The surface this binder covers is a patch of strands and loops on a clan AA aspartic protease from Synechococcaceae. It has a largely nonpolar middle, with charged side chains around the rim. The binder is a helical miniprotein of 65 residues.

Here is the target: MGLIHASVQLLNPSNPDVQGLDVSALADSGAVHLCIPEHVALQLQLRELERREVVLADGRRRSVPYMGPVEVRFANRRCFTGAMVLGDEVLLGAIPMEDMDLVLQPQFQKLSVNPANPNLPLSVAK

And here is the starting design: HSRDAIDEVIRELARIVVENFHKGSNFREEFEKLLKKKGIDKEDPEVREDLRQFMRWLERMLRLQ

In silico complex, binder last:
Amino acid sequence: MGLIHASVQLLNPSNPDVQGLDVSALADSGAVHLCIPEHVALQLQLRELERREVVLADGRRRSVPYMGPVEVRFANRRCFTGAMVLGDEVLLGAIPMEDMDLVLQPQFQKLSVNPANPNLPLSVAK
Amino acid sequence: HSRDAIDEVIRELARIVVENFHKGSNFREEFEKLLKKKGIDKEDPEVREDLRQFMRWLERMLRLQ
């Protein structure tokens, strides 16, 4: 199984004059939060809300900006969240995927809307 | 279109969050005031989903302070 990338749109809901960004995000259920590179945060003109510590792969702790709010759109879904500013690619973590009710389908290398709830993330379906 | 009106409310609430995050604002009350001001039915399923999800994010974020 390879890495799963999905096309998402990122927007700054507090400032409609800022153009949204269409990006390829790595769908990564091992990550908790939305993560974005610094250049994405600058292009979206996000505000720093607080700083958070992350534990790096080598065990060191690092303080990174937590910025937002960010509006994330995928297919017919959206969510509002903050973003950890670190790394060199957009990571779509577990929280935004749960909030949009998305499922990973590794057998098709695809991120998709939960087929049980196609119209709204909490709509009852069979 | 009701999506456009909901987007306007979310934009205004997002601005309030950015400006007042560290000042202890009651963001749920502010959101409900904005819905009333705009004449938007808070029981509309799409409005309810947006409110619930936005406030869920705020609740999670505040627990980390």
């Amino acid at each position: 199984m390879g890495l799963i990338h999905a096309s998402v749109q990122l927007l700054n809901p507090s400032n409609p004059d800022v153009q949204g960004l269409d990006v390829s995000a790595l769908a990564d259920s091992g990550a908790v939060h939305l993560c974005i590179p610094e250049h994405v945060a600058l292009q979206l003109q996000l505000r720093e809300l607080e700083r958070r510590e992350v534990v790096l792969a080598d065990g060191r702790r690092r303080s990174v900006p937590y910025m937002g709010p960010v509006e994330v759109r995928f297919a017919n879904r959206r969510c509002f969240t903050g973003a950890m500013v670190l790394g060199d690619e957009v990571l779509l973590g577990a929280i935004p995927m749960e909030d949009m009710d998305l499922v990973l389908q590794p057998q098709f290398q695809k991120l998709s809307v939960n087929p049980a709830n196609p119209n709204l993330p909490l709509s009852v379906a069979k | 279109h009701s999506r456009d009106a909901i987007d306007e409310v979310i934009r205004e609430l997002a601005r309030i969050v950015v400006e007042n995050f560290h000042k202890g604002s009651n963001f749920r009350e502010e959101f409900e005031k904005l819905l009333k001001k705009k004449g938007i039915d808070k029981e509309d399923p799409e409005v309810r989903e947006d409110l619930r999800q936005f406030m869920r994010w705020l609740e999670r974020m505040l627990r980390l302070q």

The structures are computed, and every statement about binding is a prediction from a modelled interface, with nothing measured.

At the start, the binder's first helix lays I10 against target F80, R11 against target P16, A14 against target P13 and S14, and V18 against target R47. From the third helix, F54 also meets target F80, while W57 and M61 rest by target L49 and Y66. At the rim, binder D7 and D50 form salt bridges with target R78, and binder R56 and R60 with target D99. Each mutant is compared with the parent, the best design so far, and swaps always refer to the binder.

We begin with V18L, E49Y and R52P, which together are predicted to impair binding. The leucine reaches target P69, and the tyrosine adds a hydrogen bond to the backbone of target R78, so the new contacts do not explain the loss. Binder position 52 has no steady contact, but it lies within a helix, which proline may distort.

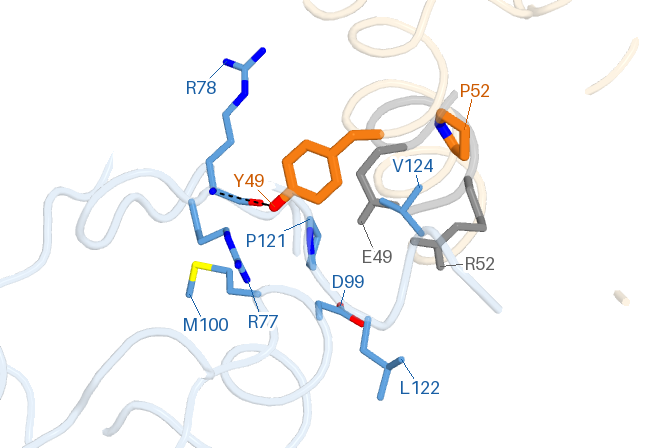
E49Y and R52P are shown near target R78, P121 and V124, with old side chains in gray, new ones in orange and target residues in blue. These views use one predicted model apiece and draw its polar contacts as dashes; only those that persist from model to model count as bonds in the text.

With R11K, V18W and L64F, predicted binding is far weaker. The parent's R11 and V18 rest on target P16 and R47, and its L64 only grazes the target. The mutant cannot be placed reliably, so we have no new contacts to read and cannot single out a swap.

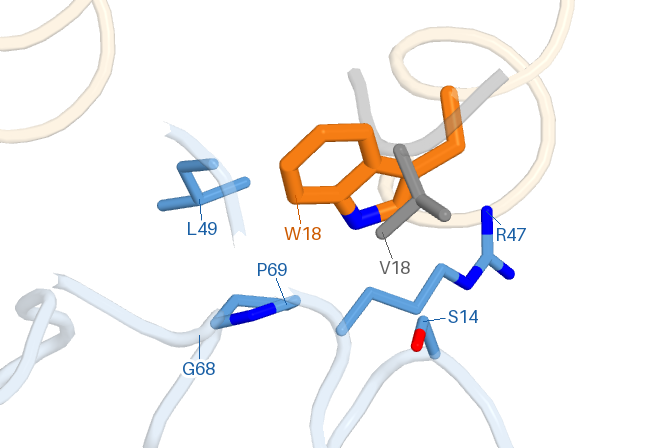
V18W is shown with target R47, L49 and P69.

E49R, on its own, is expected to enhance affinity. The glutamate lay against target P121, and the arginine keeps that contact while extending to target L122. Its longer chain plausibly covers more of this loop, though the reversed charge may also matter. This mutant becomes the parent.

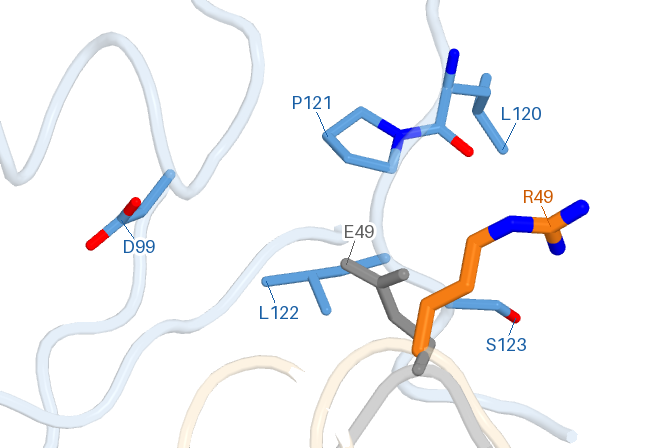
E49R is shown beside target P121 and L122.

The combination of R48Q, R49V and D50N scores below that parent. Glutamine removes a positive charge from near target R78, which ought to be welcome. But asparagine trades the salt bridge to that arginine for a hydrogen bond, and valine touches target L120 and P121 while giving up L122. The binder shifts, and its Q53 loses its hydrogen bonds. Any of these losses could outweigh the relief.

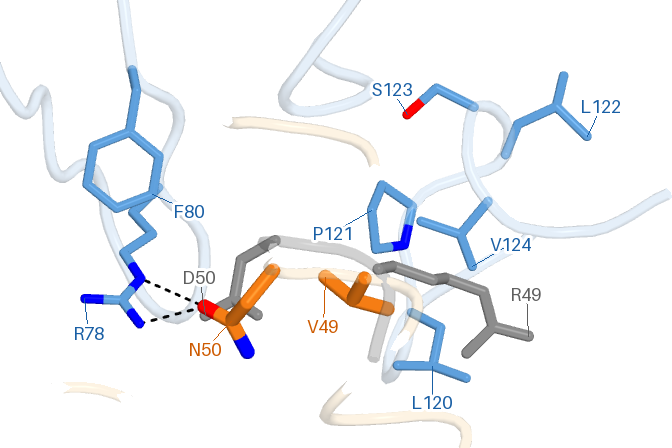
R49V and D50N are shown with target R78, L120 and P121.

Now take D7L, R11Q and F54V, which are expected to reduce affinity sharply. Leucine cannot maintain the salt bridge to target R78, while glutamine still lies on target P16. Valine touches target F80 but no longer reaches P69 as the phenylalanine did, and the binder moves. Losing a charge pair and a large nonpolar side chain together is a likely explanation.

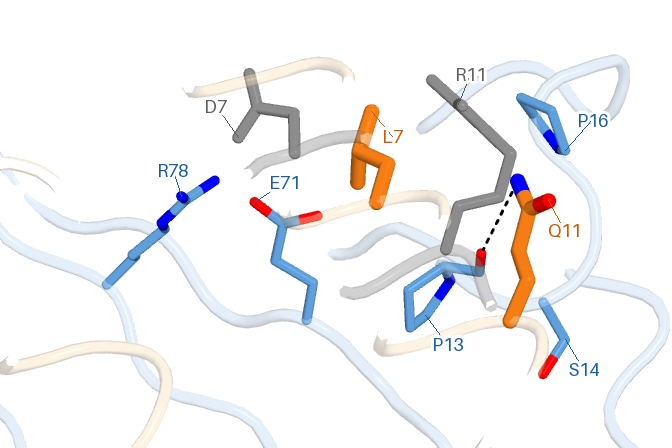
R11Q and D7L are shown near target S14, P16 and R78.

R11M, F21D and H22Q leave predicted binding about the same. Methionine takes over the contact with target P16 and adds S14. In the binder's loop, position 21 lets go of target L49, and position 22 loses a hydrogen bond to the backbone of target E48. Those loop contacts seem dispensable, or are offset as the binder resettles. We keep the parent.

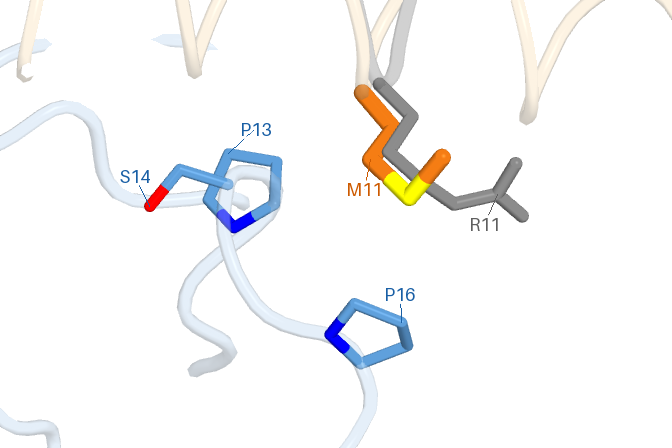
R11M is shown against target S14 and P16.

Predicted binding is weaker with R11I, R49M and Q53V. Isoleucine still meets target P16, but methionine leaves target P121 and L122 for L120. Binder Q53 was hydrogen bonded to target D99 and the backbone of F80, whereas valine merely touches target C79. Giving up the arginine may be part of the cost, as may placing valine, a poor helix former, in the third helix.

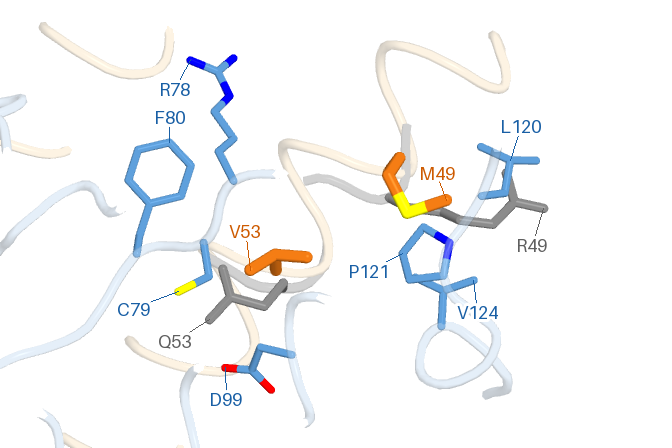
R49M and Q53V are shown with target C79, F80, D99 and L120.

The mutant carrying D7N, R15K and F54L scores far below the parent. Asparagine hydrogen bonds to target R78 where aspartate made a salt bridge, and lysine settles against target S14. Leucine keeps target F80 but loses P69, and the binder shifts. Once again the acid at position 7 and the ring at 54 go together, so we cannot separate their effects.

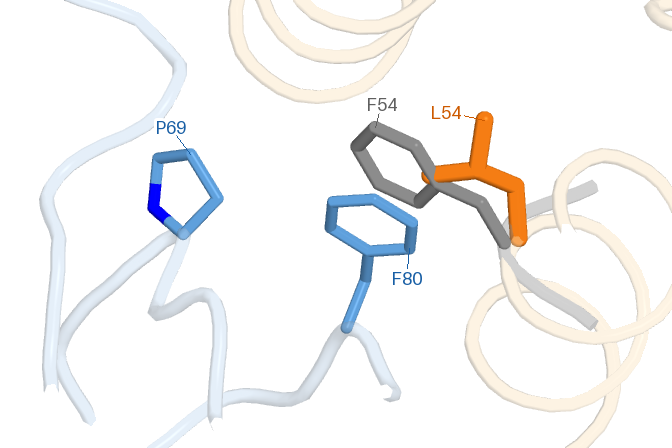
F54L is shown with target P69 and F80.

D7E, R11M, A14L and M61I are predicted to impair binding severely. No dependable model of this complex emerges, so we can only reason from the parent. Methionine at 11 has already appeared in a tolerated mutant. Binder A14, however, sits close against target P13 and S14, where leucine might not fit. That is a suspicion, since position 7, by target R78, and position 61, by target L49 and Y66, change too.

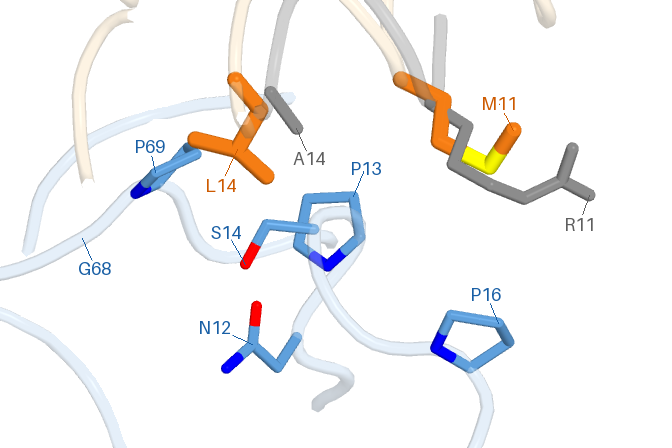
A14L and R11M are shown near target P13, S14 and P16, with the mutant laid onto the parent's pose.

What about Q53F alone? It scores far below the parent. The ring touches target D99, but the glutamine's hydrogen bonds and its contact with target C79 are gone. The binder also moves, drawing its V17 off target P69. The ring may simply be too bulky for this spot, although this mutant cannot separate size from lost hydrogen bonding.

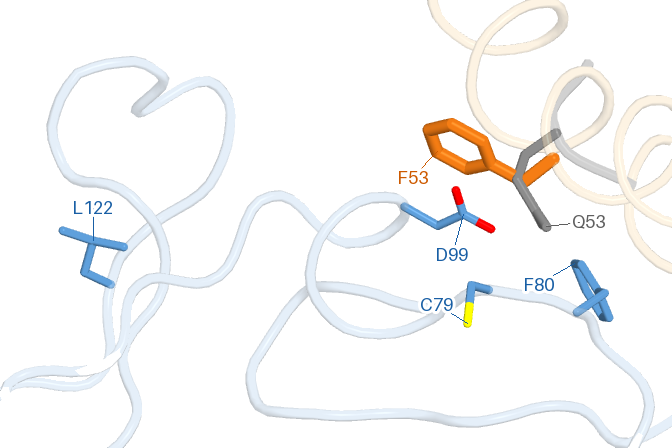
Q53F is shown among target C79, F80 and D99.

A14E, V18W and Q65H are expected to reduce affinity. Glutamate gains a hydrogen bond to target S14 and a salt bridge to R47, tryptophan spreads onto target L49, and position 65 stays out of contact. Yet the binder is displaced, and its V17 and F54 both leave target P69. The larger side chains appear to make their contacts at the expense of the existing fit.

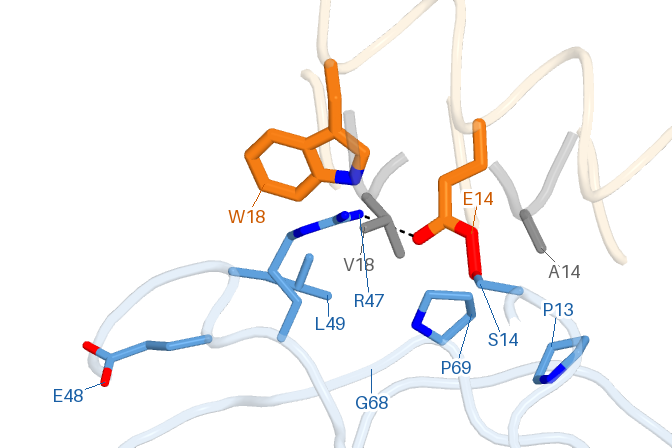
A14E and V18W are shown with target S14, R47, L49 and P69.

Next come F21P, Q53L and W57F, and they are predicted to improve binding. Proline gives up target L49, and leucine touches target D99 without the glutamine's hydrogen bonds. At 57, phenylalanine loses the tryptophan's hydrogen bond to target Y66 and its contact with G82, but holds L49, P69 and T81 and gains F80. A smaller ring may seat better on this nonpolar middle, though no swap is isolated. Notice that the hydrogen bonds at 53 can be spared here, which makes bulk the likelier problem with Q53F. All three swaps go into the new parent.

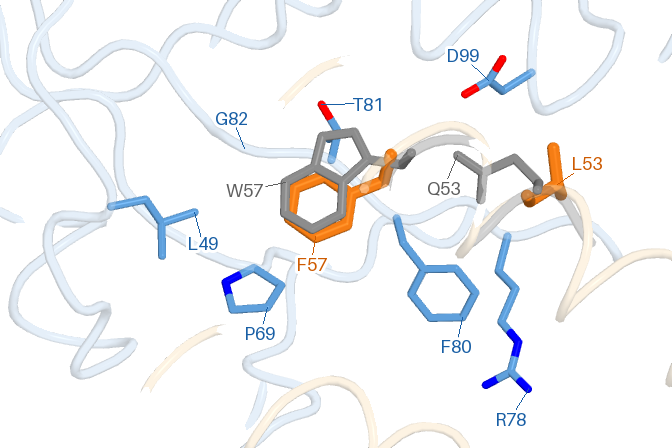
W57F and Q53L are shown with target L49, P69, F80, T81 and D99.

With I10V, R11F and F54M, predicted binding is much weaker. Positions 10 and 54 still touch target F80, and position 11 still touches target S14 and P16, while binder F57 slips off target L49. So little changes that the contacts hardly account for the size of the drop. Perhaps a smaller valine and a flexible methionine enclose target F80 less snugly.

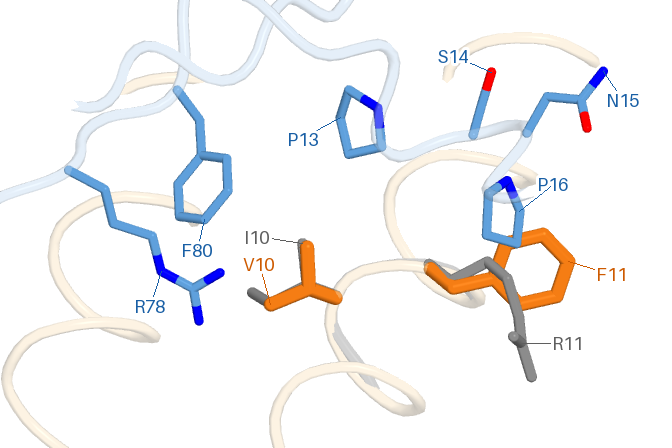
R11F and I10V are shown near target S14, P16 and F80.

The single swap D50Y scores below the parent. Tyrosine lies against target R78, but the aspartate's salt bridge is lost. This suggests that the negative charge is what counts here, in keeping with the earlier mutant containing D50N.

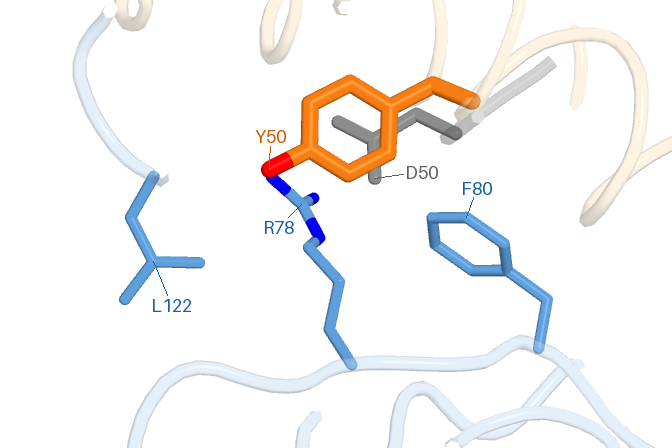
D50Y is shown next to target R78 and F80.

V18A, E59R and R63G make no real difference to expected affinity. Alanine still touches target R47, and position 59 has no steady partner either way. Glycine removes a salt bridge to target E50, but also a positive charge near target R52, and these effects may cancel. The parent stays.

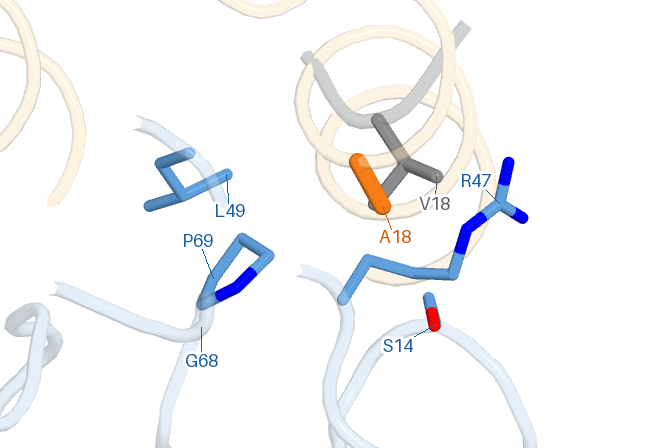
V18A is shown near target R47, L49 and P69.

Predicted binding is stronger with D7E, R15Q, E46Y and M61L. Glutamate preserves the salt bridge to target R78, although it comes close to the like charge of target E71. Glutamine adds a hydrogen bond to the backbone of target S14, and tyrosine finds no steady partner. Leucine spans target L49 and Y66, where the parent's methionine met only L49. Binder V17 and P21 also settle onto target P69 and L49, so fuller nonpolar coverage is a reasonable guess at the cause. We carry all four forward.

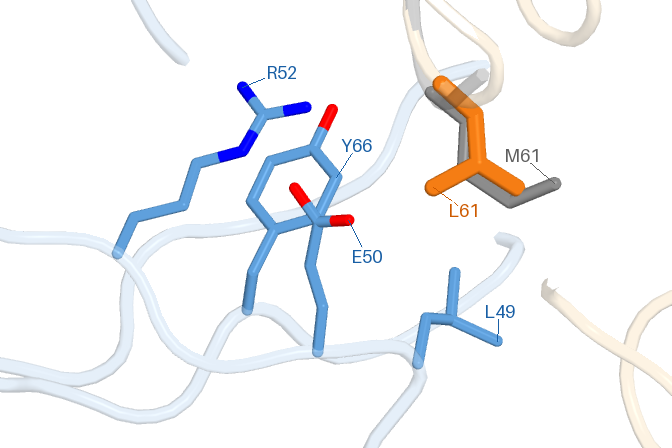
M61L is shown with target L49 and Y66.

A14I, by itself, is expected to reduce affinity greatly. Isoleucine keeps the alanine's contacts with target P13 and S14 and adds P69, but binder Q15 comes away from target S14 and binder V17 from P69. The branched side chain seems to act as a wedge. That would also fit the mutants with leucine or glutamate here.

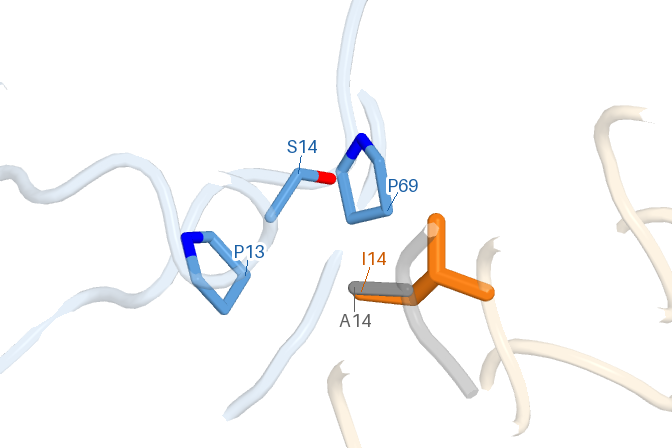
A14I is shown among target P13, S14 and P69.

The set I6L, E19D and K38H scores above the parent. None of these positions had a steady contact before, and now only the leucine brushes target R78. Elsewhere, binder D50 lies closer against target R78 and binder L64 meets target R52, while hydrogen bonds from binder Q15 and H22 disappear. The contacts offer no clear explanation, and the effect may be indirect. This mutant takes over as parent.

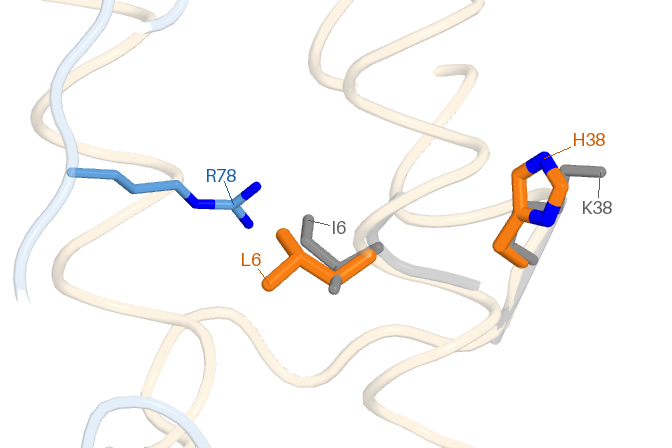
I6L and K38H are shown, with target R78 drawn.

With V18A, K23A and E43S, predicted binding is essentially unchanged. Alanine at 18 again keeps target R47, and the two loop positions stay clear of the target. Binder D19 gains a salt bridge to target R47 while binder L64 leaves target Y66, so gains and losses may balance. These swaps are not kept.

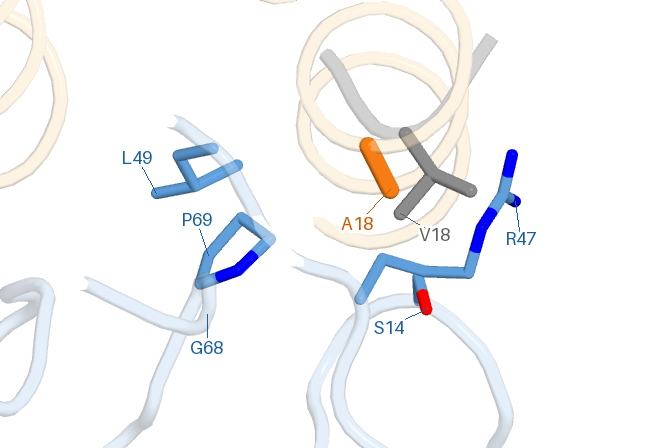
V18A is shown with target S14, R47 and L49.

The best design overall is therefore the one that acquired I6L, E19D and K38H, on top of E49R, F21P, Q53L, W57F, D7E, R15Q, E46Y and M61L. It scores far above the starting design, and its interface is modelled with confidence.

Its sequence is: HSRDALEEVIRELAQIVVDNPHKGSNFREEFEKLLKKHGIDKEDPYVRRDLRLFMRFLERLLRLQ

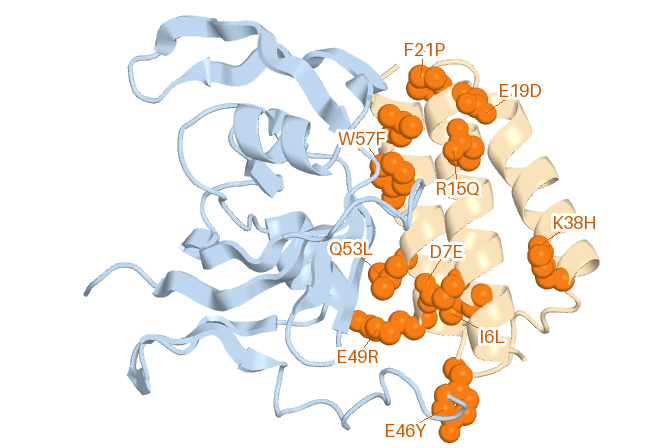
The whole final complex is shown with the target in pale blue, the binder in pale orange and the side chains that differ from the start as orange spheres.

So what does this target want? In the middle, the predictions favor well-fitted nonpolar side chains: binder I10 and F54 on target F80, F57 across target L49, P69, F80 and T81, V17 on target L49 and P69, and L61 on target L49 and Y66. Every mutant that replaces F54 scores far lower, though always with other swaps present.

At the rim, the predictions favor acids at binder positions 7 and 50, facing target R78, with the cleaner evidence at 50. Binder R56 and R60 pair with target D99 in the best design, but are never varied. Arginine is preferred to glutamate at binder position 49, where it ends up hydrogen bonded to the backbone of target D99.

Above all, the predictions argue against crowding. Binder position 14 should stay as small as alanine against target P13 and S14. Position 53 accommodates glutamine, or leucine in the company of F57 and P21, but not phenylalanine. Position 18 tolerates valine or alanine, whereas larger residues there appear only in lower-scoring mutants. On this surface, an added contact seems worth little if it moves the helices out of their fit.